# Reading the interface between a nanobody and an Lrp/AsnC domain

The target is an Lrp/AsnC ligand binding domain-containing protein from Phyllobacteriaceae: MKPVFVQLRCQPGKTYEVADALYKREIASELYSTSGDYDLLLKVYIEDGVDVGKFINDNVANIPGIVRSLTTLTFRAF

The starting binder is a nanobody of 114 residues: QVQLVESGGGLVQAEGSLRLSCLVSGDVSFTDNVGWYRQAPGKQREFVARILILNRAKYADSVRGRFTISKDNSKKTLYLQMGSLQPEDTAVYYCRLDDYDSYWGQGTQVTVSS

This is the structural model for those sequences.
């Protein structure tokens, strides 16, 4: 499995609620609060053959309090 | 060379307990993508458990509440504590590490007698 990274912008005051929801969904391998244009950086492993876009929509993007997201696929570590 | 070596399997009576270990060695990061799979005779290999953030884990529904996955980063060792074992848990148990490549151990046999 290759890791997928998701940056999340949250509504003001909602970042901890979103983080808690991600914990409870049992998907987060890593989760960080971040500065800049996004509030959270999420790392997930997605099983081979699973539609990444659908997985993110069903398990991440539907959490109340998320304004927008950016999904980054990865191909290799250096 | 990357090597994963499972141990702790054996024969146990139903309702018994076992603890599996997987020692990881070689030039690979032992971090956040390690887990356990199993294969019963005549069946496909199936997911058992995977490490998640902050001492959380993902479990297959069939083992949730009975099995506990953990790791020790300093020893590069992954554990599976198996409780309330049933004959249906009889399988070869494999540890797996994903670091863009997938690495598998050779497996350890767990046999649960009724």
């Amino acid at each position: 499995m290759k890791p997928v990274f998701v940056q999340l912008r949250c509504q003001p005051g909602k970042t901890y609620e979103v983080a808690d929801a991600l914990y409870k969904r049992e998907i987060a391998s890593e989760l960080y609060s971040t500065s800049g244009d996004y509030d959270l950086l999420l790392k997930v492993y997605i099983e081979d053959g699973v539609d990444v876009g659908k997985f993110i929509n069903d398990n991440v993007a539907n959490i109340p309090g998320i304004v927008r997201s950016l999904t980054t696929l990865t191909f290799r570590a250096f | 060379q990357v090597q994963l070596v499972e141990s702790g399997g054996g024969l146990v009576q139903a309702e018994g307990s076992l603890r599996l270990s997987c020692l990881v060695s070689g030039d690979v990061s032992f971090t956040d993508n390690v887990g356990w799979y199993r294969q019963a005779p005549g069946k496909q290999r199936e997911f058992v458990a995977r490490i998640l953030i902050l001492n959380r884990a993902k479990y297959a529904d069939s083992v949730r509440g009975r099995f506990t996955i953990s790791k020790d980063n300093s020893k590069k060792t992954l554990y599976l504590q198996m409780g309330s074992l049933q004959p249906e848990d009889t399988a070869v148990y494999y540890c797996r590490l994903d670091d863009y490549d997938s690495y598998w151990g050779q497996g350890t046999q767990v046999t649960v007698s009724s």

The site on the target includes helix residue Tyr23, the loop and strand from Glu26 to Leu31, and a stretch bearing Lys43, Tyr45, Glu47 and Asp48. It also takes in both ends of the chain, Met1 to Pro3 and Thr74 to Ala77. Numbering runs sequentially along each chain and follows no antibody scheme.

All structures and binding effects described here come from prediction, not measurement. Each step makes one change to the running best, initially the starting nanobody, and is judged against it.

## CDR2 and its base

Should proline in place of the binder's Arg56 count as a gain-of-binding change? No, it is predicted to lose binding. Neither the starting nanobody nor this variant can be placed reliably on the target, so contacts cannot explain the loss. Arg56 stays.

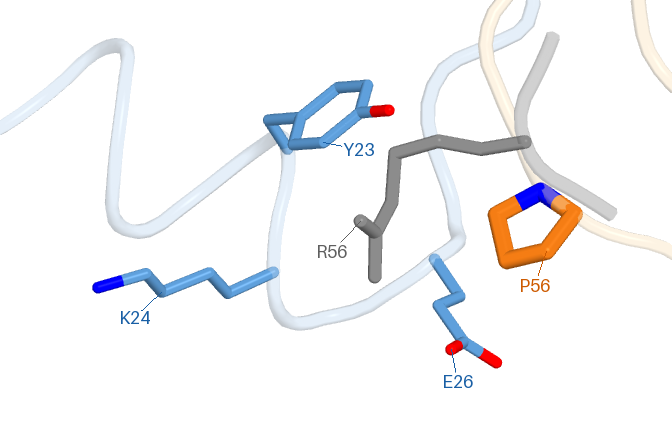
Proline (orange) in place of the binder's Arg56 (gray), with target residues Tyr23, Lys24 and Glu26 in blue. In every panel, a dashed line is a polar contact in that particular model; a bond that most other predictions lack is treated as absent in the text.

Does tyrosine in place of Arg50, at the base of CDR2, make a better or a worse binder? A worse one, by prediction. The binding position is uncertain with either residue, which leaves the cause open. The starting design remains the running best.

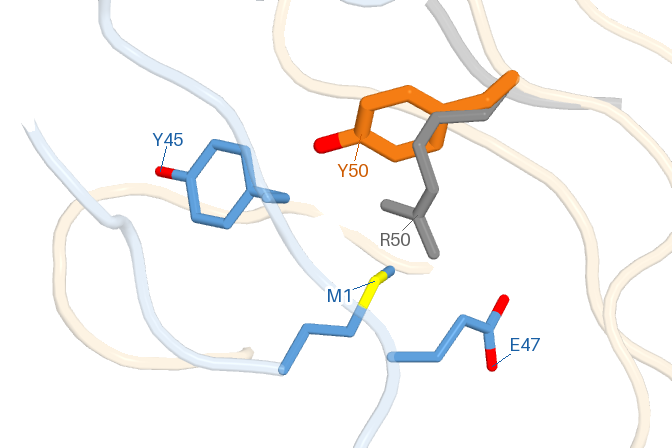
Tyrosine in place of Arg50, with target Met1, Tyr45 and Glu47.

Does asparagine in place of Arg56 loosen the binder's hold? No, the modelled hold becomes firmer. The nanobody now takes up a defined position, with Asn56 resting against target Tyr23 and hydrogen-bonding to its backbone. A short, neutral amide probably suits this close approach better than a long arginine or a proline, which cannot donate a hydrogen bond. Asn56 is carried forward.

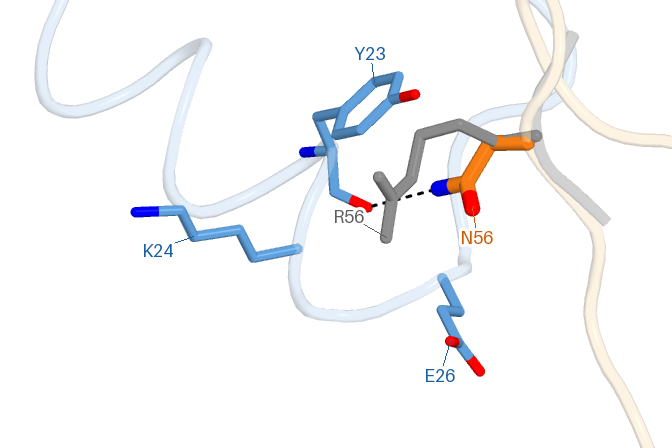
Asparagine in place of Arg56, with target Tyr23, Lys24 and Glu26.

Is glutamate in place of the binder's Leu52 affinity-enhancing, affinity-reducing or neutral? It is predicted to be strongly affinity-reducing. Leucine lies against target Glu26, Ile27 and Ala28, whereas the variant finds no dependable placement. Putting a negative charge in a packed spot beside Glu26 is likely to be costly. Leu52 stays.

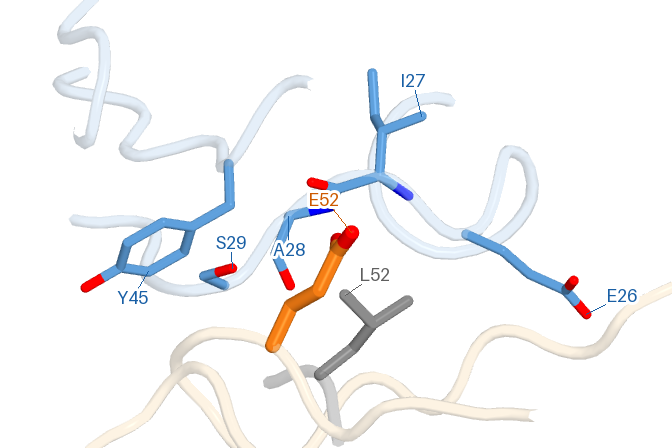
Glutamate in place of Leu52, overlaid on the earlier design's pose, with target Glu26 to Ser29 and Tyr45.

## Charged positions in CDR3 and CDR2

Does isoleucine in place of Arg96, in CDR3, raise binding? It doesn't; computed binding is about flat. Arginine only grazes target Met1, Glu47 and Asp48, and isoleucine makes no lasting contact.

Nearby contacts rearrange. Binder Asp99 gains packing and a hydrogen bond with target Tyr45, and binder Tyr100 gains a backbone hydrogen bond with Met1. Meanwhile, the binder loses hydrogen bonds from Tyr37 to Glu47 and from Ser102 to Met1, along with Asp98's packing on Tyr45. These exchanges may roughly cancel. The running best keeps Arg96.

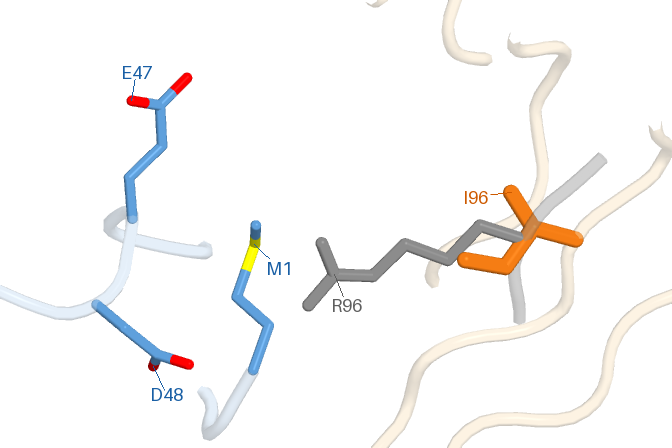
Isoleucine in place of Arg96, with target Met1, Glu47 and Asp48.

Does serine in place of Lys58, in CDR2, leave binding unchanged? No, predicted binding falls sharply. Lysine only brushes target Glu26, yet with serine the nanobody has no settled position. So slight a contact does not explain the size of the loss, although longer-range attraction to the glutamate may contribute. Lys58 stays.

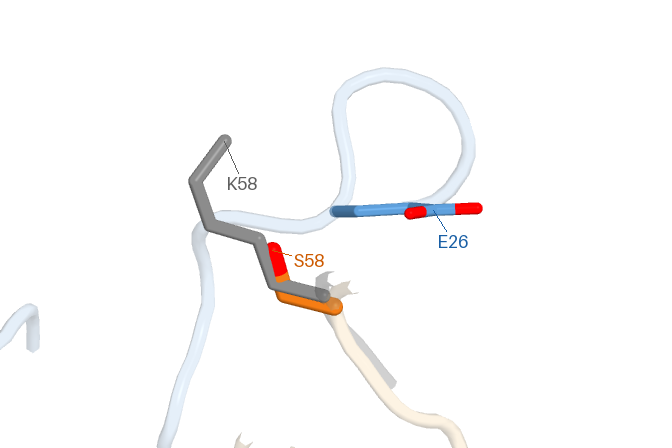
Serine in place of Lys58, with target Glu26.

Is glutamate in place of Asp98, in CDR3, a gain-of-binding change? No, it is expected to lose binding. Aspartate hydrogen-bonds to the backbone of target Met1 and sits against Met1 and Tyr45, while the glutamate variant cannot be placed with confidence. Since the charge is the same, the extra methylene may carry the acid beyond its useful position. Asp98 stays.

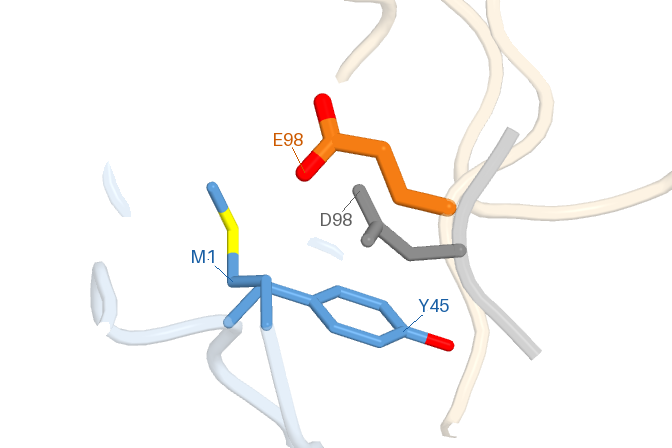
Glutamate in place of Asp98, with target Met1 and Tyr45.

## The loop tips

Does tryptophan in place of Tyr100, in CDR3, give a better or a worse binder? A better binder, as modelled. Both residues nestle against target Lys2, Pro3 and Thr74 to Ala77, and both hydrogen-bond to Thr74. Elsewhere, binder framework residue Tyr37 gains packing against target Glu47.

The larger indole ring may cover the target's two chain ends more fully, though the unchanged partners do not establish this. Trp100 joins Asn56 in the running best.

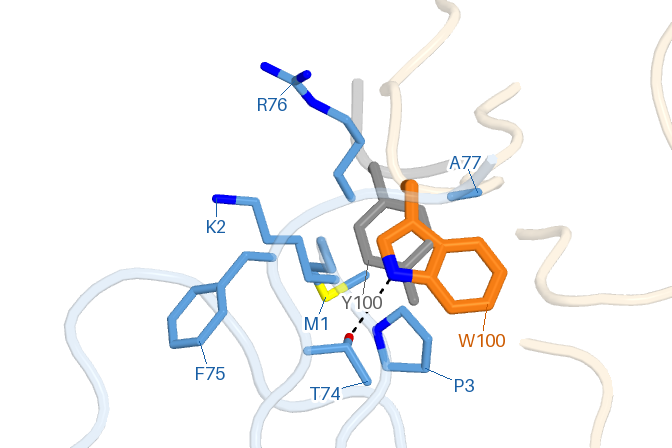
Tryptophan in place of Tyr100, with target Met1 to Pro3 and Thr74 to Ala77.

Does arginine in place of Leu54, in CDR2, weaken the hold on the target? No, the predicted hold strengthens. Leucine scarcely reaches target Tyr23, whereas arginine lies against it. A long, flexible side chain with a positive tip is a good partner for an aromatic ring, which plausibly accounts for the gain. Arg54 is carried forward.

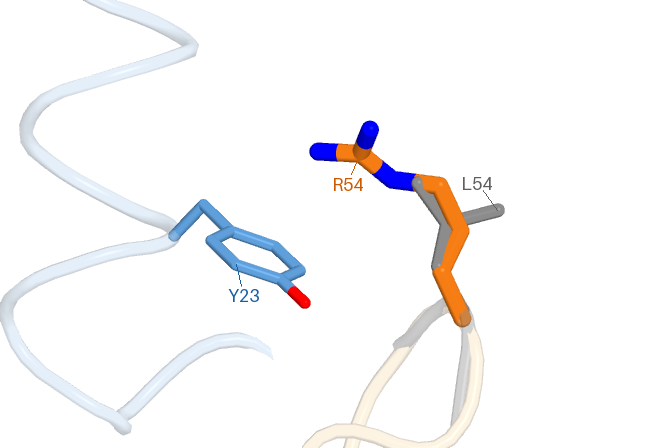
Arginine in place of Leu54, with target Tyr23.

## CDR3 and the target's N-terminus

How should isoleucine in place of the binder's Asp98 be categorised for affinity? As strongly affinity-reducing in the prediction. Isoleucine still touches target Met1 but gives up the hydrogen bond to its backbone and the contact with Tyr45. Binder Tyr37 also lets go of target Glu47, and binder Arg96 comes off Met1.

Together with the glutamate result, this suggests that the position needs a hydrogen-bond acceptor with aspartate's short reach. Asp98 is retained.

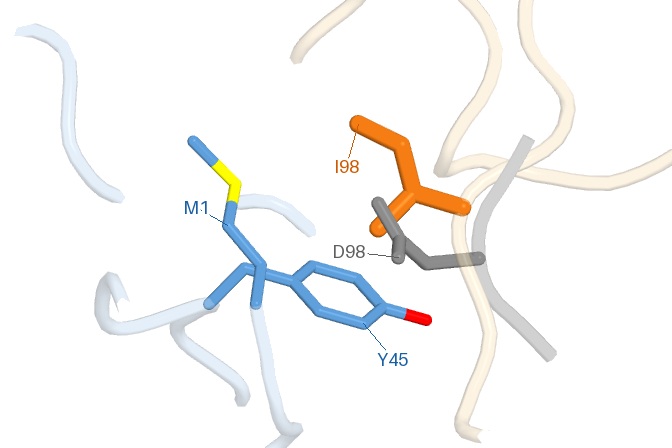
Isoleucine in place of Asp98, with target Met1 and Tyr45.

Does isoleucine in place of the binder's Ser102 raise binding? It doesn't; it greatly lowers computed binding. Serine hydrogen-bonds to the backbone of target Met1, while isoleucine, lacking a hydroxyl, has no stable partner. Binder Arg50 gains contact with Met1, but Arg96 loses its own, and Tyr37 parts from target Glu47. The small polar residue seems to help seat this whole region, and it stays.

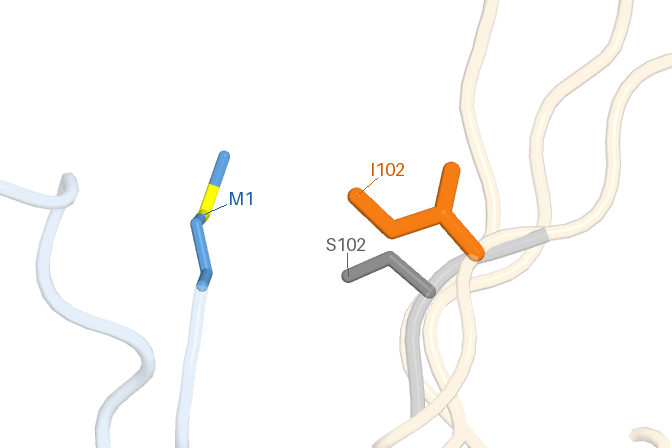
Isoleucine in place of Ser102, with target Met1.

Is binding unchanged with arginine in place of Ser102? No, predicted binding drops steeply. The hydrogen bond to target Met1 gives way to a salt bridge with target Asp48, and binder Arg96 gains one with target Glu47. However, the binder loses salt bridges from Asp32 to Lys43 and from Arg50 to Glu47, and its packing shifts.

Both larger replacements for serine appear to disturb their neighbours, and new charge pairs do not make up for that here. The change is dropped.

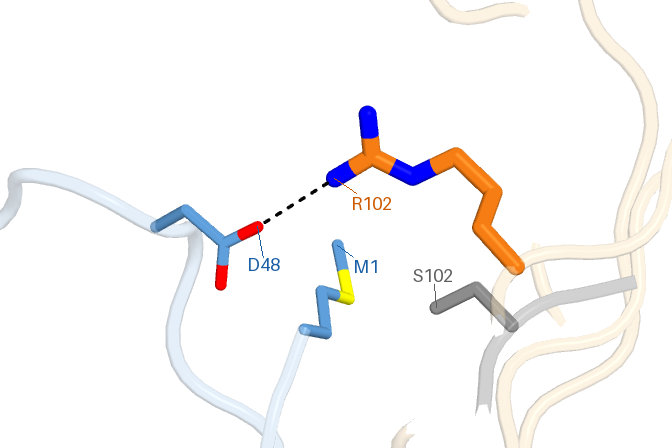
Arginine in place of Ser102, with target Met1 and Asp48.

## CDR1 and the target's strands

Should valine in place of the binder's Asp32 be considered a gain of binding? No, the modelled effect is about neutral. Aspartate forms a salt bridge with target Lys43 but also sits near the like-charged Glu30. Valine has neither interaction and just skims target Tyr45. The backbone of binder Thr31 picks up a hydrogen bond to Lys43, while binder Asp98 loses contact with Tyr45.

Removing an attraction and a repulsion together may leave little net difference. Asp32 remains.

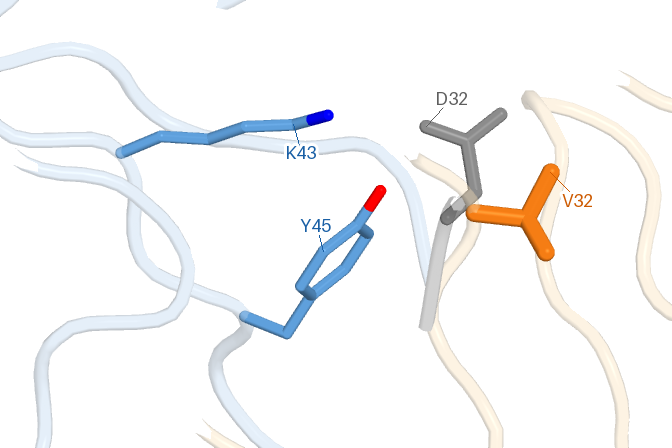
Valine in place of Asp32, with target Lys43 and Tyr45.

## CDR2 along the target's helix and loops

Does isoleucine in place of Leu52 turn this into a better or a worse binder? A much worse one, by prediction. Leucine covers target Glu26, Ile27 and Ala28, but isoleucine reaches only Glu26. Binder Asn56 also moves its hydrogen bond from the backbone of target Tyr23 to the side chain.

The two residues are isomers, so shape is the likely cause: isoleucine branches next to the backbone, leucine one carbon farther out. Leu52 stays.

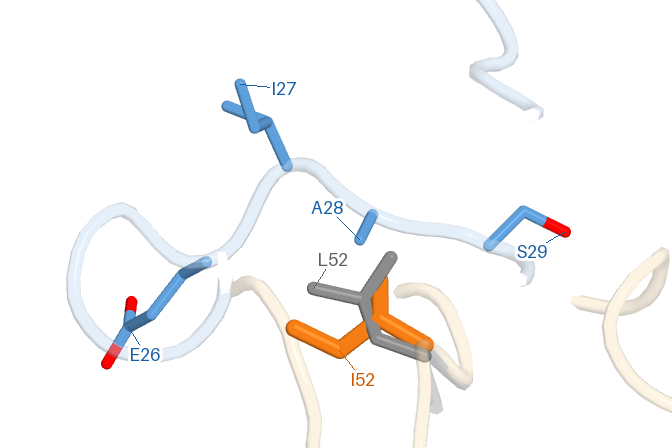
Isoleucine in place of Leu52, with target Glu26, Ile27, Ala28 and Ser29.

Does threonine in place of Ile53 reduce the binder's hold? Yes, the predicted hold is reduced. Isoleucine presses against target Tyr23, Ala28, Glu30 and Leu31, with a backbone-to-backbone hydrogen bond to Ala28. Threonine keeps that bond and adds another to Ser29, but packs against Ala28 alone.

The binder also loses Asp32's salt bridge and the packing of Tyr37 on Glu47 and Leu52 on Ile27. The added bond apparently cannot repay the lost coverage, and threonine is not kept.

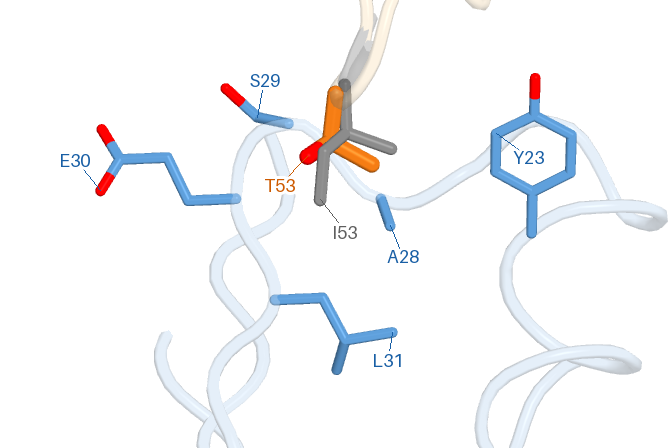
Threonine in place of Ile53, with target Tyr23 and Ala28 to Leu31.

Does tyrosine in place of Ile53 enhance affinity, reduce it or leave it alone? It enhances computed affinity. Tyrosine preserves isoleucine's contacts, including the backbone bond, and extends the packing to target Ser29. Next door, binder Arg54 gains a hydrogen bond from its backbone to target Tyr23. Set beside threonine, this suggests that the patch rewards a large side chain spanning helix and strand. Tyr53 enters the running best.

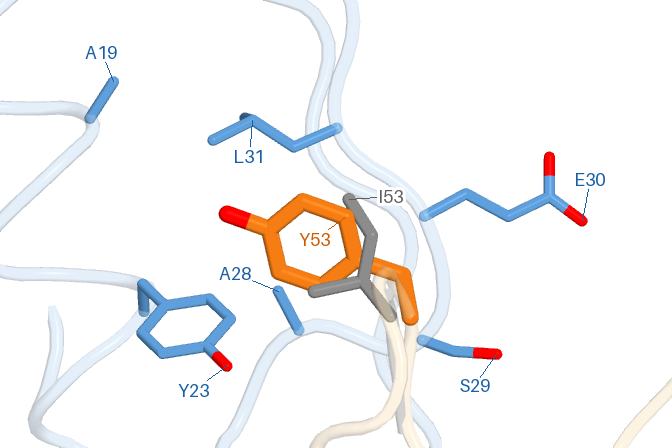
Tyrosine in place of Ile53, with target Ala19, Tyr23 and Ala28 to Leu31.

With Tyr53 beside it, does isoleucine in place of the binder's Leu52 raise binding? It doesn't; predicted binding is far lower. Leucine still rests on target Glu26, Ile27 and Ala28, while the variant has no reliable binding position. The apparent need for leucine's shape holds with either neighbour, and Leu52 stays.

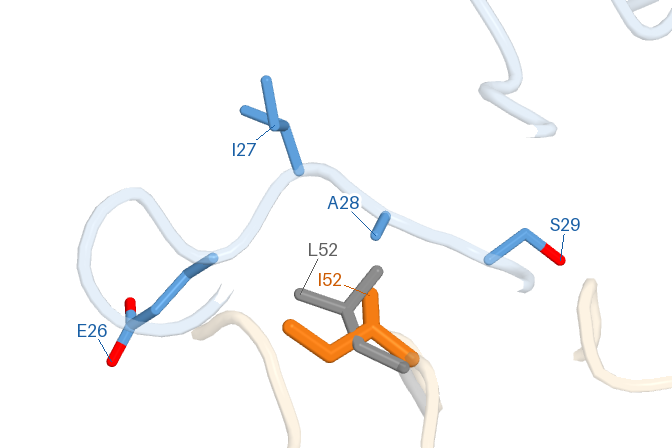
Isoleucine in place of Leu52, with target Glu26 to Ser29.

Does isoleucine in place of the binder's Arg50 leave binding as it was? No, modelled binding goes down a long way. Arginine forms a salt bridge with target Glu47, and isoleucine keeps no steady contact. Binder Lys58 settles against target Glu26, but the binder loses Arg54's backbone bond and the packing of Tyr37 on Glu47 and Arg96 on Met1. The charge pair probably steadies the wider interface. Arg50 is retained.

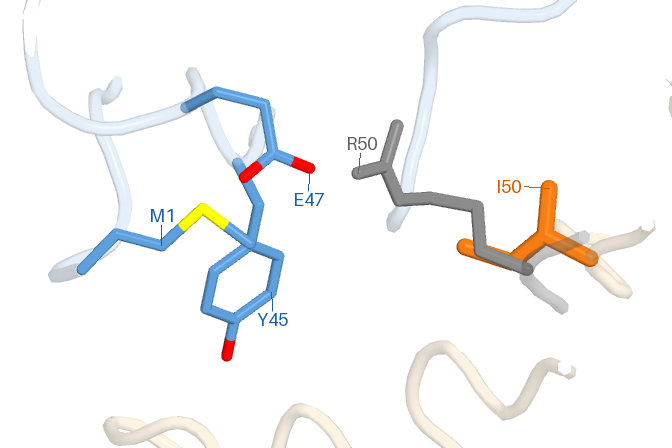
Isoleucine in place of Arg50, with target Met1, Tyr45 and Glu47.

Is lysine in place of the binder's Arg54 a gain-of-binding change? No, it is predicted to be roughly neutral. Lysine keeps both the packing and the backbone hydrogen bond with target Tyr23, although binder Tyr53 slips off target Ser29. Either long, positive side chain seems to serve. The running best keeps Arg54.

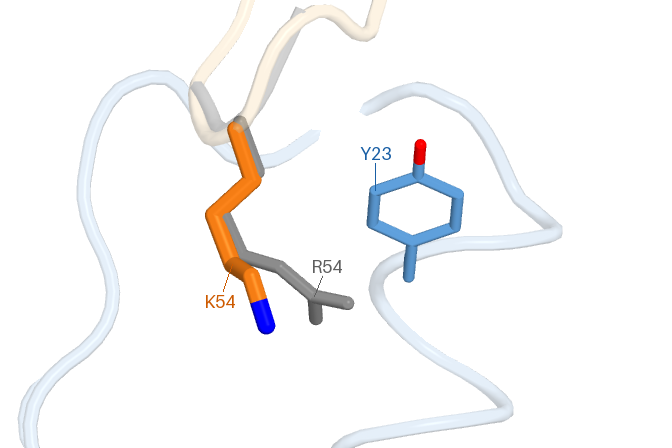
Lysine in place of Arg54, with target Tyr23.

## The whole interface

The best design overall has tyrosine in place of Ile53, arginine in place of Leu54, asparagine in place of Arg56 and tryptophan in place of Tyr100. It is predicted to bind far better than the starting nanobody, and its interface is modelled with confidence.

Its sequence is: QVQLVESGGGLVQAEGSLRLSCLVSGDVSFTDNVGWYRQAPGKQREFVARILYRNNAKYADSVRGRFTISKDNSKKTLYLQMGSLQPEDTAVYYCRLDDWDSYWGQGTQVTVSS

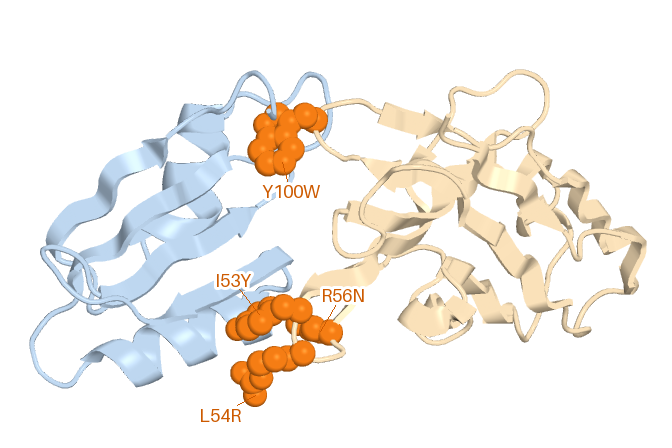
The final complex, with the target in pale blue, the binder in pale orange and the side chains that differ from the start as orange spheres.

In the binder's CDR2, the predictions favor close coverage of the target from Tyr23 to Leu31. That means leucine at 52, a large aromatic such as tyrosine at 53, arginine or lysine at 54, and asparagine at 56 to bond with the target's backbone. They also favor keeping the binder's Arg50 and Lys58 opposite target Glu47 and Glu26. Framework residues Tyr37 and Arg64 engage those same two acids, respectively, though neither is tested by a change.

In CDR3, they favor tryptophan at 100 against the target's chain ends, flanked by the short, polar Asp98 and Ser102, which bond to the backbone of target Met1. Binder positions 32 and 96 look more forgiving, each on the evidence of a single replacement.

The predictions argue against an acid or early branching at binder position 52, a small polar residue at 53, proline at 56, loss of the positive charge at 50 or 58, and longer or nonpolar side chains at 98 and 102.